# A Nanobody on the Delta Subunit of ATP Synthase

The surface this binder covers is a mixed one: oily side chains from packed helices and a nearby loop, ringed by lysines, aspartates and glutamates. It belongs to ATP synthase subunit delta from a Bacteroidota bacterium, and the sequence shown may be one domain of it. In ATP synthases, this subunit helps join the catalytic head to the stalk that holds it still. Structures and outcomes alike are computed, not measured: each verdict on binding rests on how a structure prediction model judged the modelled interface.

Target sequence: MNESKISVRYAKAIFAYALEKNILEDVKKDFSLIFDVCQKEKDFNTLLESPIVKTSKKQKVVQLIFKEKISSGTLSFLMLVFSNKREIFLSNIARNFLKIYREHKGIKKIFFTSSCEISNDLRQNIQKVIQKEFSDKFEITEQVDENLIGGFVLRIDDHQYDASVLNKLDKIKKELKSLSLEKK

Starting nanobody sequence: QVQLQESGGGLVQPGGSLRLSCSASGSDGPLLVMGWYRQALGKQRELVANIFYFGFAYYIDSVKGRFTISRDNAKNMVYLQMNSLKPEDTAVYFCNAILFLGPFSAEAYDYWGQGTQVTVSS

Here is the predicted structure of the unmutated complex.
């Protein structure tokens, strides 16, 4: 079975359940946490991917560390994922859930890529400029690409956006470029 | 065999601060997660905070903003800085650690300390 289809199927299932039970925001917070752990803690991924650690042990570890932090609905879903031997897809399941959530809420995910880490003052200015065009319907992910020739790249993760969104993006890019030149 | 030793508990007035420490010894490898749990009289043990090896940390809602977990991987230490303490924070605080020996191990191990008492009263 196609791995991307498996991850999407699981994400859609828990999304539909969360809507039906009116717990969508709780489950979204839980998958944000799970995704962050998967992205930032490689040894956690290695535990999940282990072919040698018994499923029951993986379940006990996840229960121990998350039980009081995540909702019982999310925890039960994770236990099902392990029971079906799909834990290797957990990061992708979380990513797909968060994408489905953003599409449901109309939230735009924005990637800001720079050649080096930016100062806290510059970060606040960037957020302020983006906030002017995208009220509370955006999430910003910062990235560093040392291979970037200079300046920055601002990107939206949705390929299907209208001219209004494109115009706002261009406006933000121009304002941010002006800020960078003024600080020199 | 990992052994966990807590310290830093005690009696403090509401609004005060304490810093808990936990030393892990006998580990054959990095500890995947270190954390703090607490058990108040007549209640079940509950999570307070966890911190992973590379520093990702999270807290239960009742302590978020007041407590800070940190770890020193070189010393195999985990710390819980507890500020703005409230009477409901009174409990025995237990250190927990999860050892995962890597992709070629059949087991992941959880270890517990003996606990240290924290009492918040006037």
């Amino acid at each position: 079975m196609n791995e991307s289809k498996i991850s999407v199927r699981y994400a859609k299932a828990i999304f539909a359940y969360a809507l039906e039970k009116n717990i969508l925001e709780d489950v979204k917070k839980d998958f944000s946490l799970i995704f962050d752990v998967c992205q930032k803690e490689k040894d956690f991924n290695t535990l999940l991917e282990s072919p040698i650690v018994k499923t029951s042990k993986k379940q006990k570890v996840v229960q121990l560390i998350f039980k009081e932090k995540i909702s019982s609905g999310t925890l039960s879903f994770l236990m099902l994922v392990f029971s079906n031997k799909r834990e290797i897809f957990l990061s992708n399941i979380a990513r797909n859930f968060l994408k489905i959530y953003r599409e449901h809420k109309g939230i735009k995910k924005i990637f800001f890529t720079s050649s080096c880490e930016i100062s806290n003052d510059l970060r606040q200015n960037i957020q302020k400029v983006i906030q002017k065009e995208f009220s509370d319907k955006f999430e910003i992910t910062e990235q560093v690409d040392e291979n970037l020739i200079g300046g920055f790249v601002l990107r939206i993760d949705d390929h299907q956006y209208d001219a209004s969104v494109l115009n706002k993006l261009d406006k933000i890019k121009k304002e941010l470029k002006s800020l960078s030149l003024e600080k020199k | 065999q990992v052994q966990l030793q807590e310290s830093g508990g005690g009696l403090v007035q509401p609004g005060g601060s304490l810093r808990l420490s936990c030393s892990a010894s006998g580990s054959d490898g990095p500890l995947l997660v270190m954390g703090w749990y607490r058990q108040a009289l007549g209640k079940q043990r509950e999570l307070v905070a966890n911190i992973f090896y590379f520093g990702f940390a999270y807290y239960i809602d009742s302590v978020k903003g007041r407590f800070t977990i940190s770890r020193d991987n070189a010393k195999n230490m985990v710390y819980l800085q507890m500020n703005s303490l409230k009477p409901e924070d009174t409990a025995v605080y237990f250190c927990n650690a999860i050892l995962f020996l890597g992709p070629f191990s059949a087991e992941a191990y959880d270890y517990w300390g003996q606990g240290t008492q924290v009492t918040v009263s006037s």

Residues are numbered sequentially along each chain. In the starting model, binder CDR2 does much of the work. Its F52 lies among target V37, E41, F44 and I65, while F56 covers L33, D36, V37 and K40. Binder CDR3 reaches target T46 and L47 through F100, and E107 forms a salt bridge with target K57. Framework residue D61 pairs with target K69.

Each design below modifies the incumbent, the best design so far. A design predicted to bind better becomes the new incumbent, substitutions included; otherwise its substitutions are dropped.

1. The first design carries L32I in CDR1 and F104A in CDR3. Of the two, the incumbent and this variant, the better predicted binder is the incumbent, by a wide margin. Binder L32 rests on target D43 and F44; I32 meets E41 instead. A104, like F104, makes only slight contact with the target loop. The whole pose shifts, and binder Y37 and L47 lose their contacts with target L64 and E68. The smaller side chain at 104 may anchor the loop less well, but the pair cannot be separated.

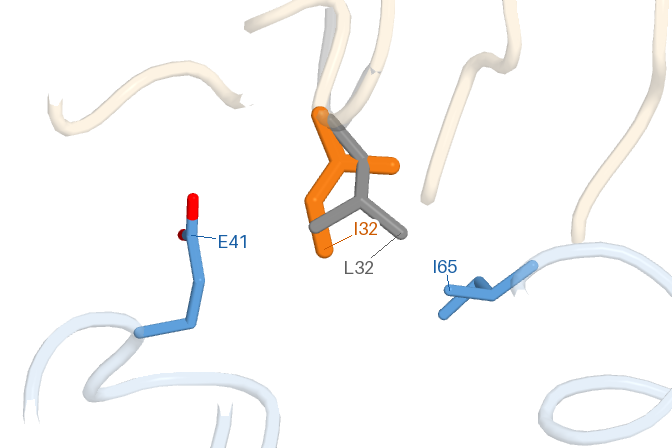
L32I in close-up, with the old side chain in gray, the new one in orange, and target E41 and I65 in blue. Only one of the repeated predictions is pictured each time, with dashes for its possible hydrogen bonds; some don't hold up in repeat predictions, and the text doesn't count them.

2. Next come L32S in CDR1 and F100L in CDR3. It is the L32S/F100L variant whose binding is assessed here, and that binding is predicted to be far weaker than the incumbent's. S32 exchanges the contact with target F44 for a hydrogen bond to D43. L100 leaves T46 and L47 for V61. The pose moves, again costing binder Y37 and L47 their places. Serine's small, polar side chain is probably a poor substitute for leucine beside F44.

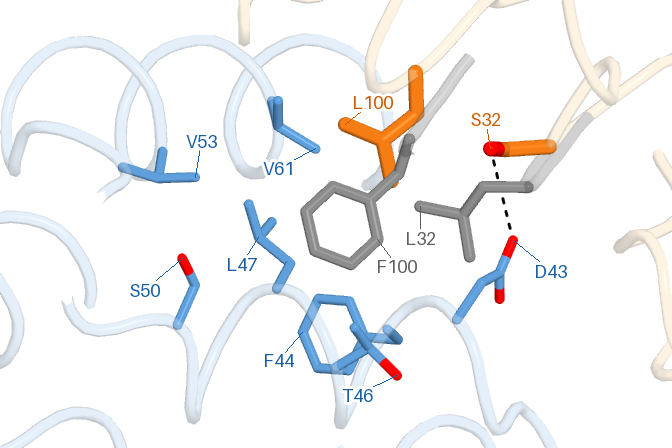
L32S and F100L, shown with target D43, F44, T46, L47, S50, V53 and V61.

3. This design pairs Y59R in CDR2 with P103W in CDR3. Given Y59R and P103W, the model would expect binding that is greatly diminished. In the incumbent, the backbone of Y59 hydrogen-bonds to target K69, and P103 sits against T46. The variant yields no pose reliable enough to read, so its contacts cannot explain the loss. Tryptophan's bulk may be hard to fit where a compact proline sat.

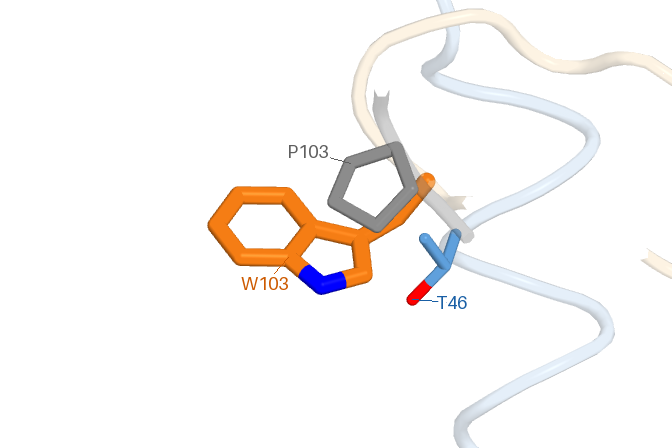
P103W beside target T46.

4. The same two positions change again, to Y59D and P103S. Of the two, the incumbent and the Y59D/P103S variant, the better predicted binder is again the incumbent, and by a large margin. Neither new residue keeps a stable contact with the target. The pose shifts: the backbone of binder S105 gains a hydrogen bond to K57, but L32 leaves D43 and F44. Aspartate might have been expected to suit target K69, yet no such pairing appears.

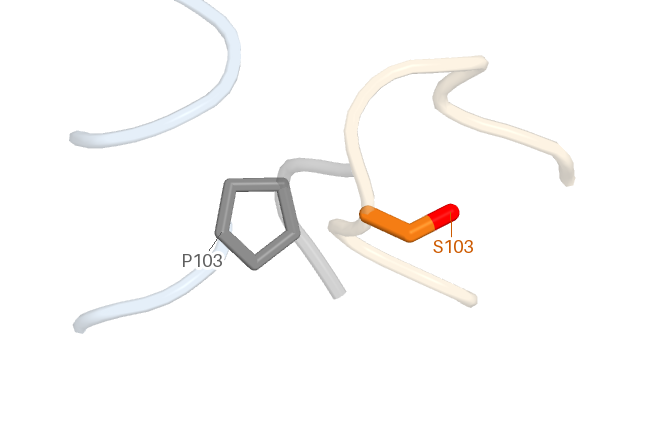
P103S, with no target residue close enough to be drawn.

5. Here Y53W in CDR2 joins A106Y in CDR3. It is the Y53W/A106Y variant whose binding is assessed, and the prediction is that it binds much more weakly than the incumbent. Y53 only grazes target E41, and A106 lies lightly near I52 and V53. With the variant, the model settles on no dependable pose. Tyrosine is far larger than alanine, so crowding at 106 is a plausible cause, though not an isolated one.

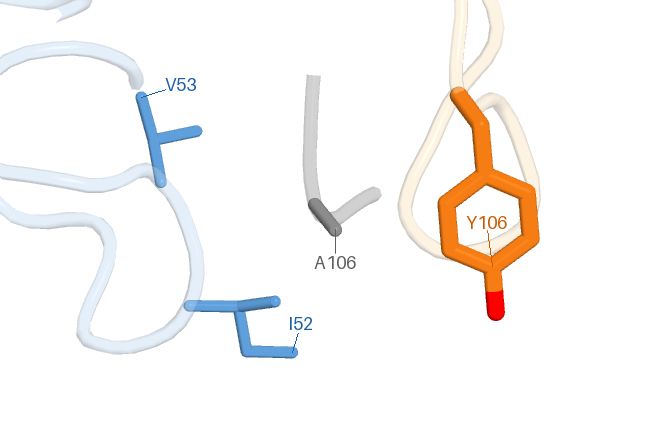
A106Y near target I52 and V53.

6. F56Y in CDR2 and F100Y in CDR3 each add a hydroxyl to a phenylalanine. Given F56Y and F100Y, the model would expect binding that is markedly diminished. Y56 keeps every contact of F56, including the backbone hydrogen bond to target E41. Y100 keeps L47 but trades T46 for V53, and binder Y37 loses its hold on L64. The added polarity at 100 may sit badly against these nonpolar neighbors; the unchanged contacts at 56 offer no explanation.

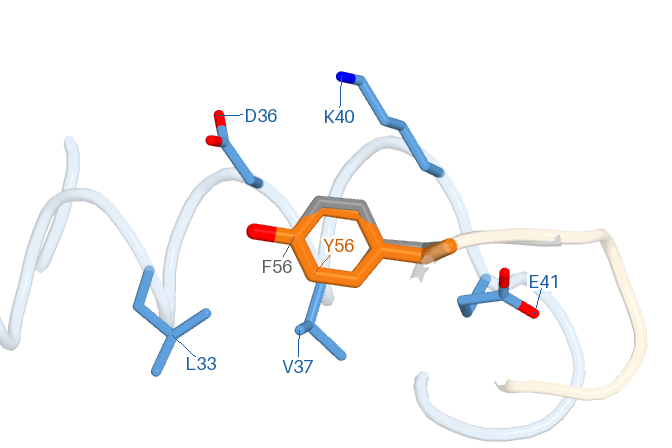
F56Y over target L33, D36, V37, K40 and E41.

7. Two CDR3 substitutions follow, N96R and F104A. Of the two, the incumbent and the N96R/F104A variant, the better predicted binder is the incumbent, clearly and by a large margin. N96 lies close to target L64 and F104 close to I52, both with little contact. The variant has no trustworthy pose. Arginine brings length and positive charge to a nonpolar neighbor, which may be unwelcome, but F104A could equally be at fault.

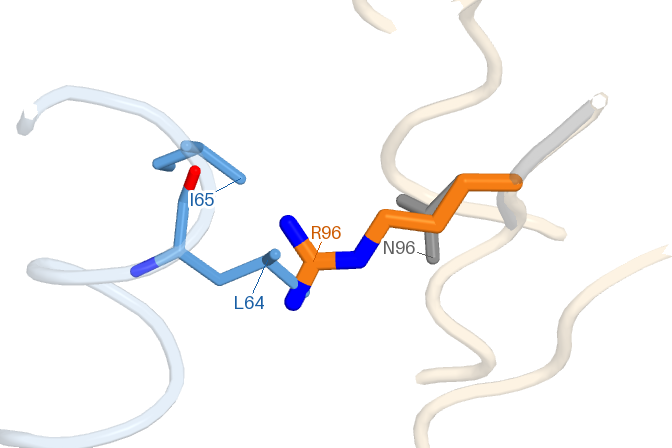
N96R near target L64 and I65.

8. Both substitutions now fall in CDR2: F52E and Y59F. It is the F52E/Y59F variant whose binding is assessed, and that binding is predicted to be far weaker than the incumbent's. F52 is surrounded by target V37, E41, F44 and I65, and no reliable pose survives its replacement. Glutamate would put a negative charge among oily side chains and near the like-charged E41, a likely reason for the loss.

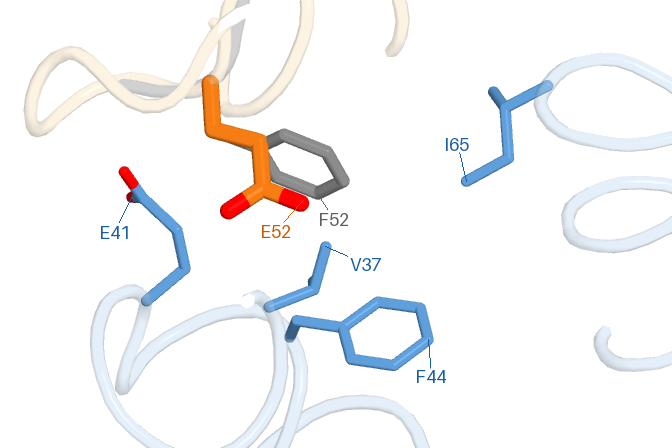
F52E among target V37, E41, F44 and I65.

9. G55L in CDR2 is combined with F100L in CDR3. Given G55L and F100L, the model would expect binding that is severely diminished. The backbone of G55 hydrogen-bonds to target E41, while F100 covers T46 and L47. Neither interaction can be traced in the variant, whose pose is uncertain. Leucine adds bulk where glycine had none, and at 100 it lacks an aromatic ring; either might matter.

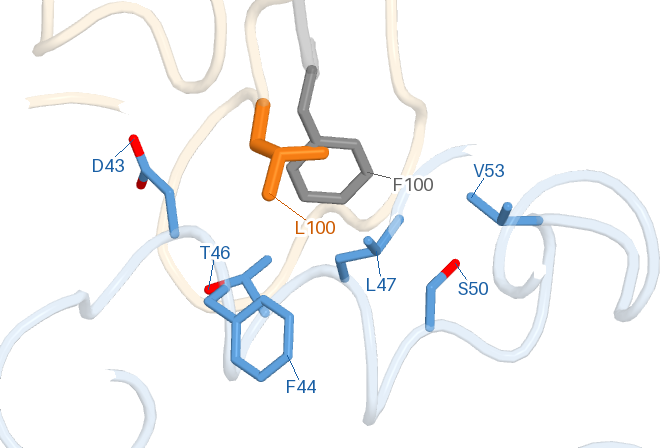
F100L near target D43, F44, T46, L47, S50 and V53.

10. The next design holds F100N and D110N, both in CDR3. Of the two, the incumbent and the F100N/D110N variant, the better predicted binder is the incumbent, by a wide margin. N100 has no steady partner on the target, whereas N110 still touches L64. The pose shifts, and new hydrogen bonds from binder Y37 to E68 and N50 to K69 do not make up for what is lost. Small, polar asparagine probably cannot replace phenylalanine against L47.

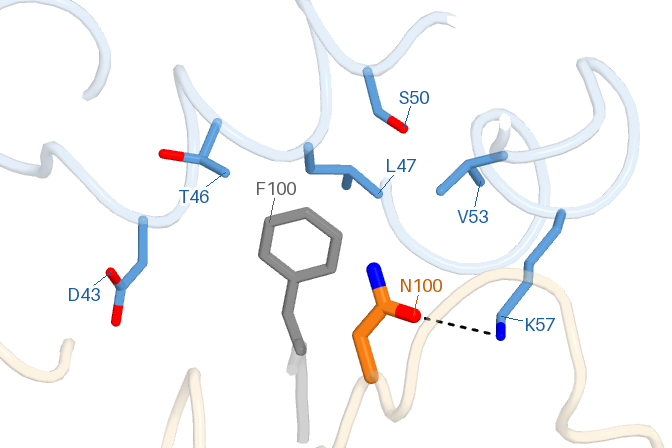
F100N with target D43, T46, L47, S50, V53 and K57.

11. Y58F in CDR2 removes a hydroxyl, and A108F in CDR3 adds an aromatic ring. It is the Y58F/A108F variant whose binding is assessed, and that binding is predicted to be stronger than the incumbent's. F58 gives up the side-chain hydrogen bond to the backbone of target I65, but still covers L33, F66 and K69 and now touches I65 itself. A108 made only light contact; F108 lies against L47, V53, K57 and V61. Some contacts to F44 and L64 disappear elsewhere. The larger nonpolar surface at 108 is a plausible source of the gain. Both substitutions are carried forward in the new incumbent.

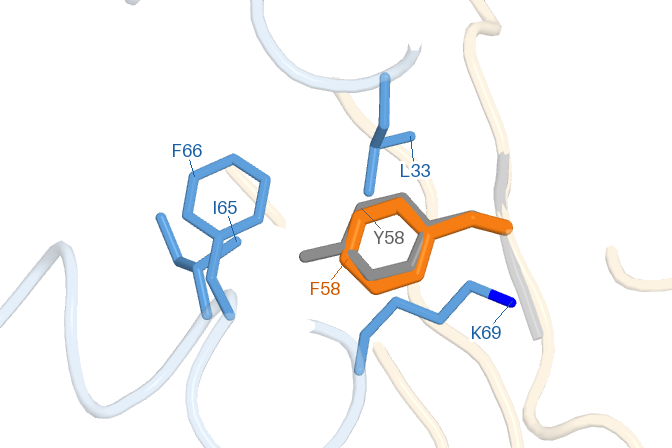
Y58F over target L33, I65, F66 and K69.

12. In CDR2, F54R is tried with A57T. Given F54R and A57T, the model would expect binding that is essentially unaltered. R54 keeps the backbone hydrogen bond to target E41 and the contacts with E41 and K42, and adds a salt bridge with D43. It also comes close to the like-charged K42, which may offset part of that benefit. Residue 57 has no steady target contact before or after. The incumbent stays, without either change.

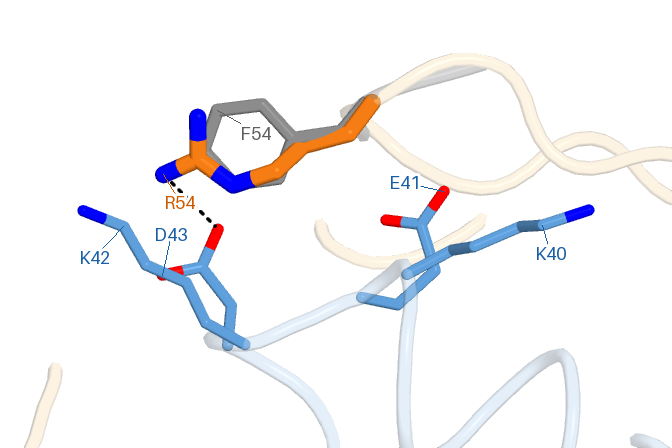
F54R with target K40, E41, K42 and D43.

13. CDR3 now receives F100M and L101V. Of the two, the incumbent and the F100M/L101V variant, the better predicted binder is the incumbent, by a large margin. F100 rests on target T46 and L47; L101 has no steady contact. The variant's pose is too uncertain to interpret. Methionine is nonpolar but flexible and not aromatic, so it may fill the site less well.

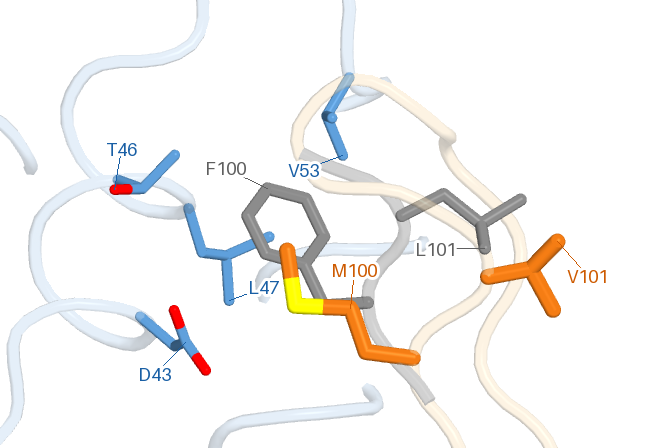
F100M and L101V with target D43, T46, L47 and V53.

14. F52L and F58W both alter CDR2 aromatics. It is the F52L/F58W variant whose binding is assessed, and that binding is predicted to be much weaker than the incumbent's. F52 meets target V37, E41, F44 and I65, and F58 meets L33, I65, F66 and K69. No dependable pose remains. Leucine is smaller than phenylalanine and tryptophan larger, so a poor fit at either site could contribute.

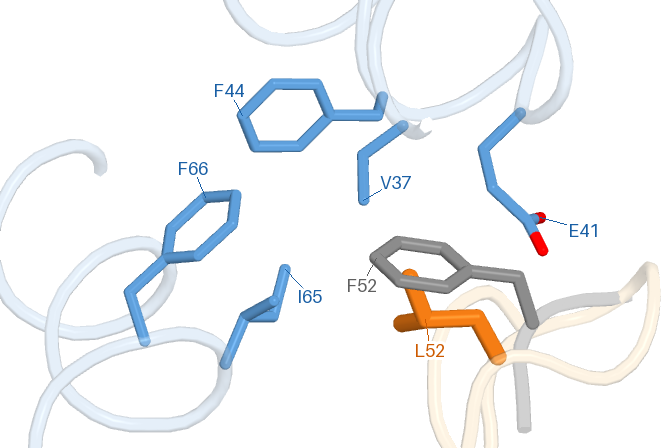
F52L among target V37, E41, F44, I65 and F66.

15. N50Y and Y53L also fall in CDR2. Given N50Y and Y53L, the model would expect binding that is strongly diminished. N50's side chain hydrogen-bonds to the backbone of target I65; Y50 merely rests against I65. L53 grazes E41 and D43 just as Y53 did. The backbone of binder P103 gains a hydrogen bond to S50, without rescuing the design. Losing the polar link at 50 is the clearest change, though it may not be the whole cause.

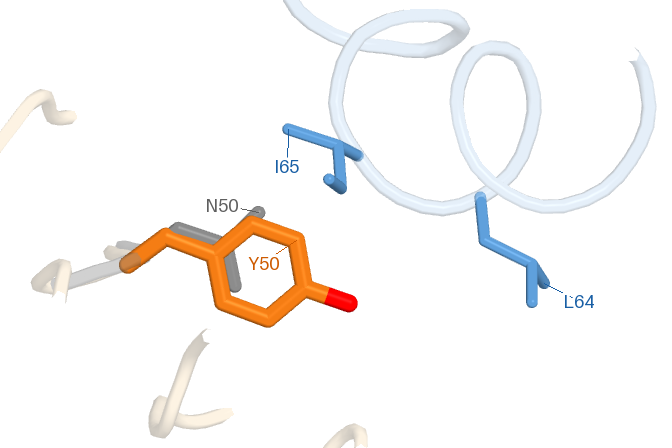
N50Y beside target L64 and I65.

16. F54R returns in CDR2, now with E107D in CDR3. Of the two, the incumbent and the F54R/E107D variant, the better predicted binder is the variant. R54 makes the same contacts as before, including the salt bridge with target D43. D107 preserves E107's salt bridge with K57 and also lies against that lysine, while binder L32 regains F44. Opposite charges suit both sites, but the two contributions are not isolated. Both substitutions enter the new incumbent.

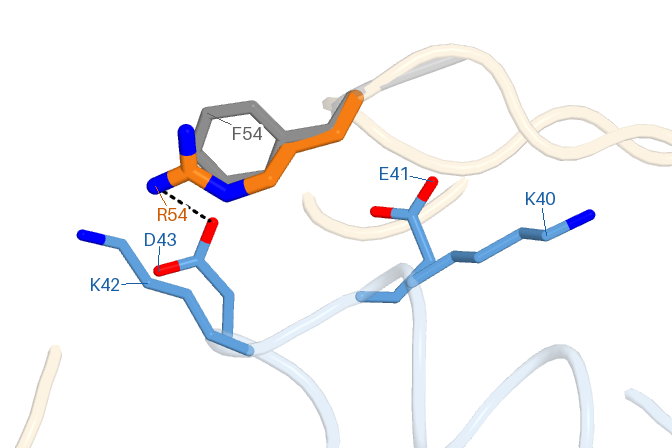
F54R, this time alongside E107D, with target K40, E41, K42 and D43.

17. R54G and F58Q both revise CDR2. It is the R54G/F58Q variant whose binding is assessed, and that binding is predicted to be far weaker than the incumbent's. G54 keeps the backbone hydrogen bond to target E41 but loses the salt bridge with D43. Q58 still touches L33, F66 and K69, and its side chain hydrogen-bonds to the backbone of I65. A new salt bridge between binder D110 and K60 does not compensate. Losing charge at 54 and an aromatic ring at 58 may both contribute.

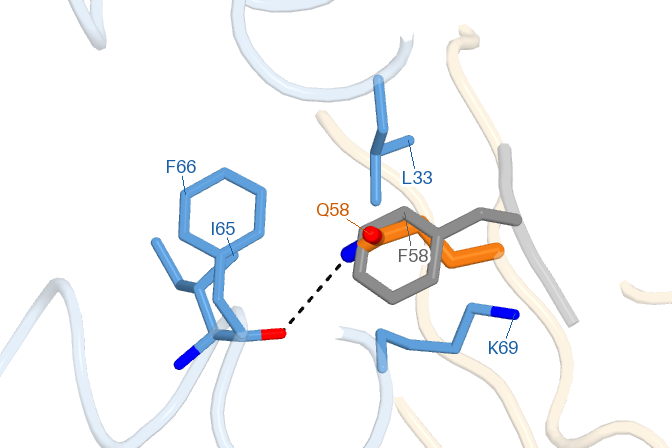
F58Q with target L33, I65, F66 and K69.

The best design overall is therefore the one carrying F54R, Y58F, E107D and A108F, predicted to bind better than the starting nanobody.

Final nanobody sequence: QVQLQESGGGLVQPGGSLRLSCSASGSDGPLLVMGWYRQALGKQRELVANIFYRGFAFYIDSVKGRFTISRDNAKNMVYLQMNSLKPEDTAVYFCNAILFLGPFSADFYDYWGQGTQVTVSS

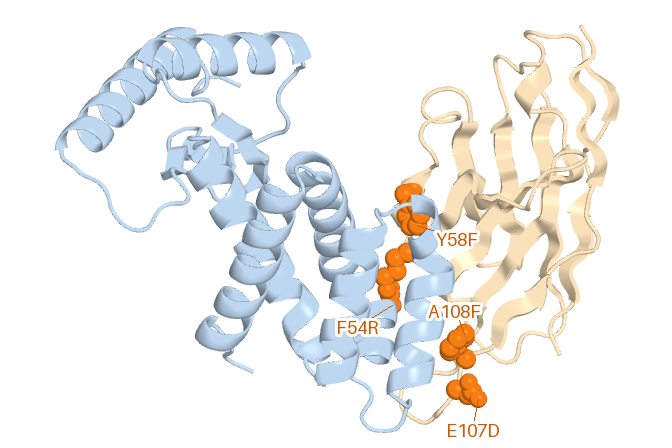
The whole final complex, target in pale blue and binder in pale orange, with the side chains that differ from the start as orange spheres.

What this target wants, as far as the predictions go, is an aromatic core with well-placed charges around it. They favor phenylalanine at binder 52, against V37, F44 and I65, and at 100, near T46 and L47. Every replacement tried at these positions fares far worse, though always with a second change. At 58, phenylalanine appears in the improved designs, while tryptophan and glutamine appear in failures. At 108, phenylalanine adds nonpolar contact near V61.

Around that core, the predictions favor arginine at 54 facing D43, with aspartate at 107 facing K57. Arginine alone is no guarantee, since with A57T it brings no clear change. Asparagine at 50, glycine at 55, leucine at 32 and proline at 103 are best left alone, as is tyrosine at 59, where arginine, aspartate and phenylalanine all accompany large losses. The main things to avoid are polar or undersized residues in the aromatic sites, and added bulk at 55 or 106. Because substitutions were always paired, these remain preferences to test, not proven rules.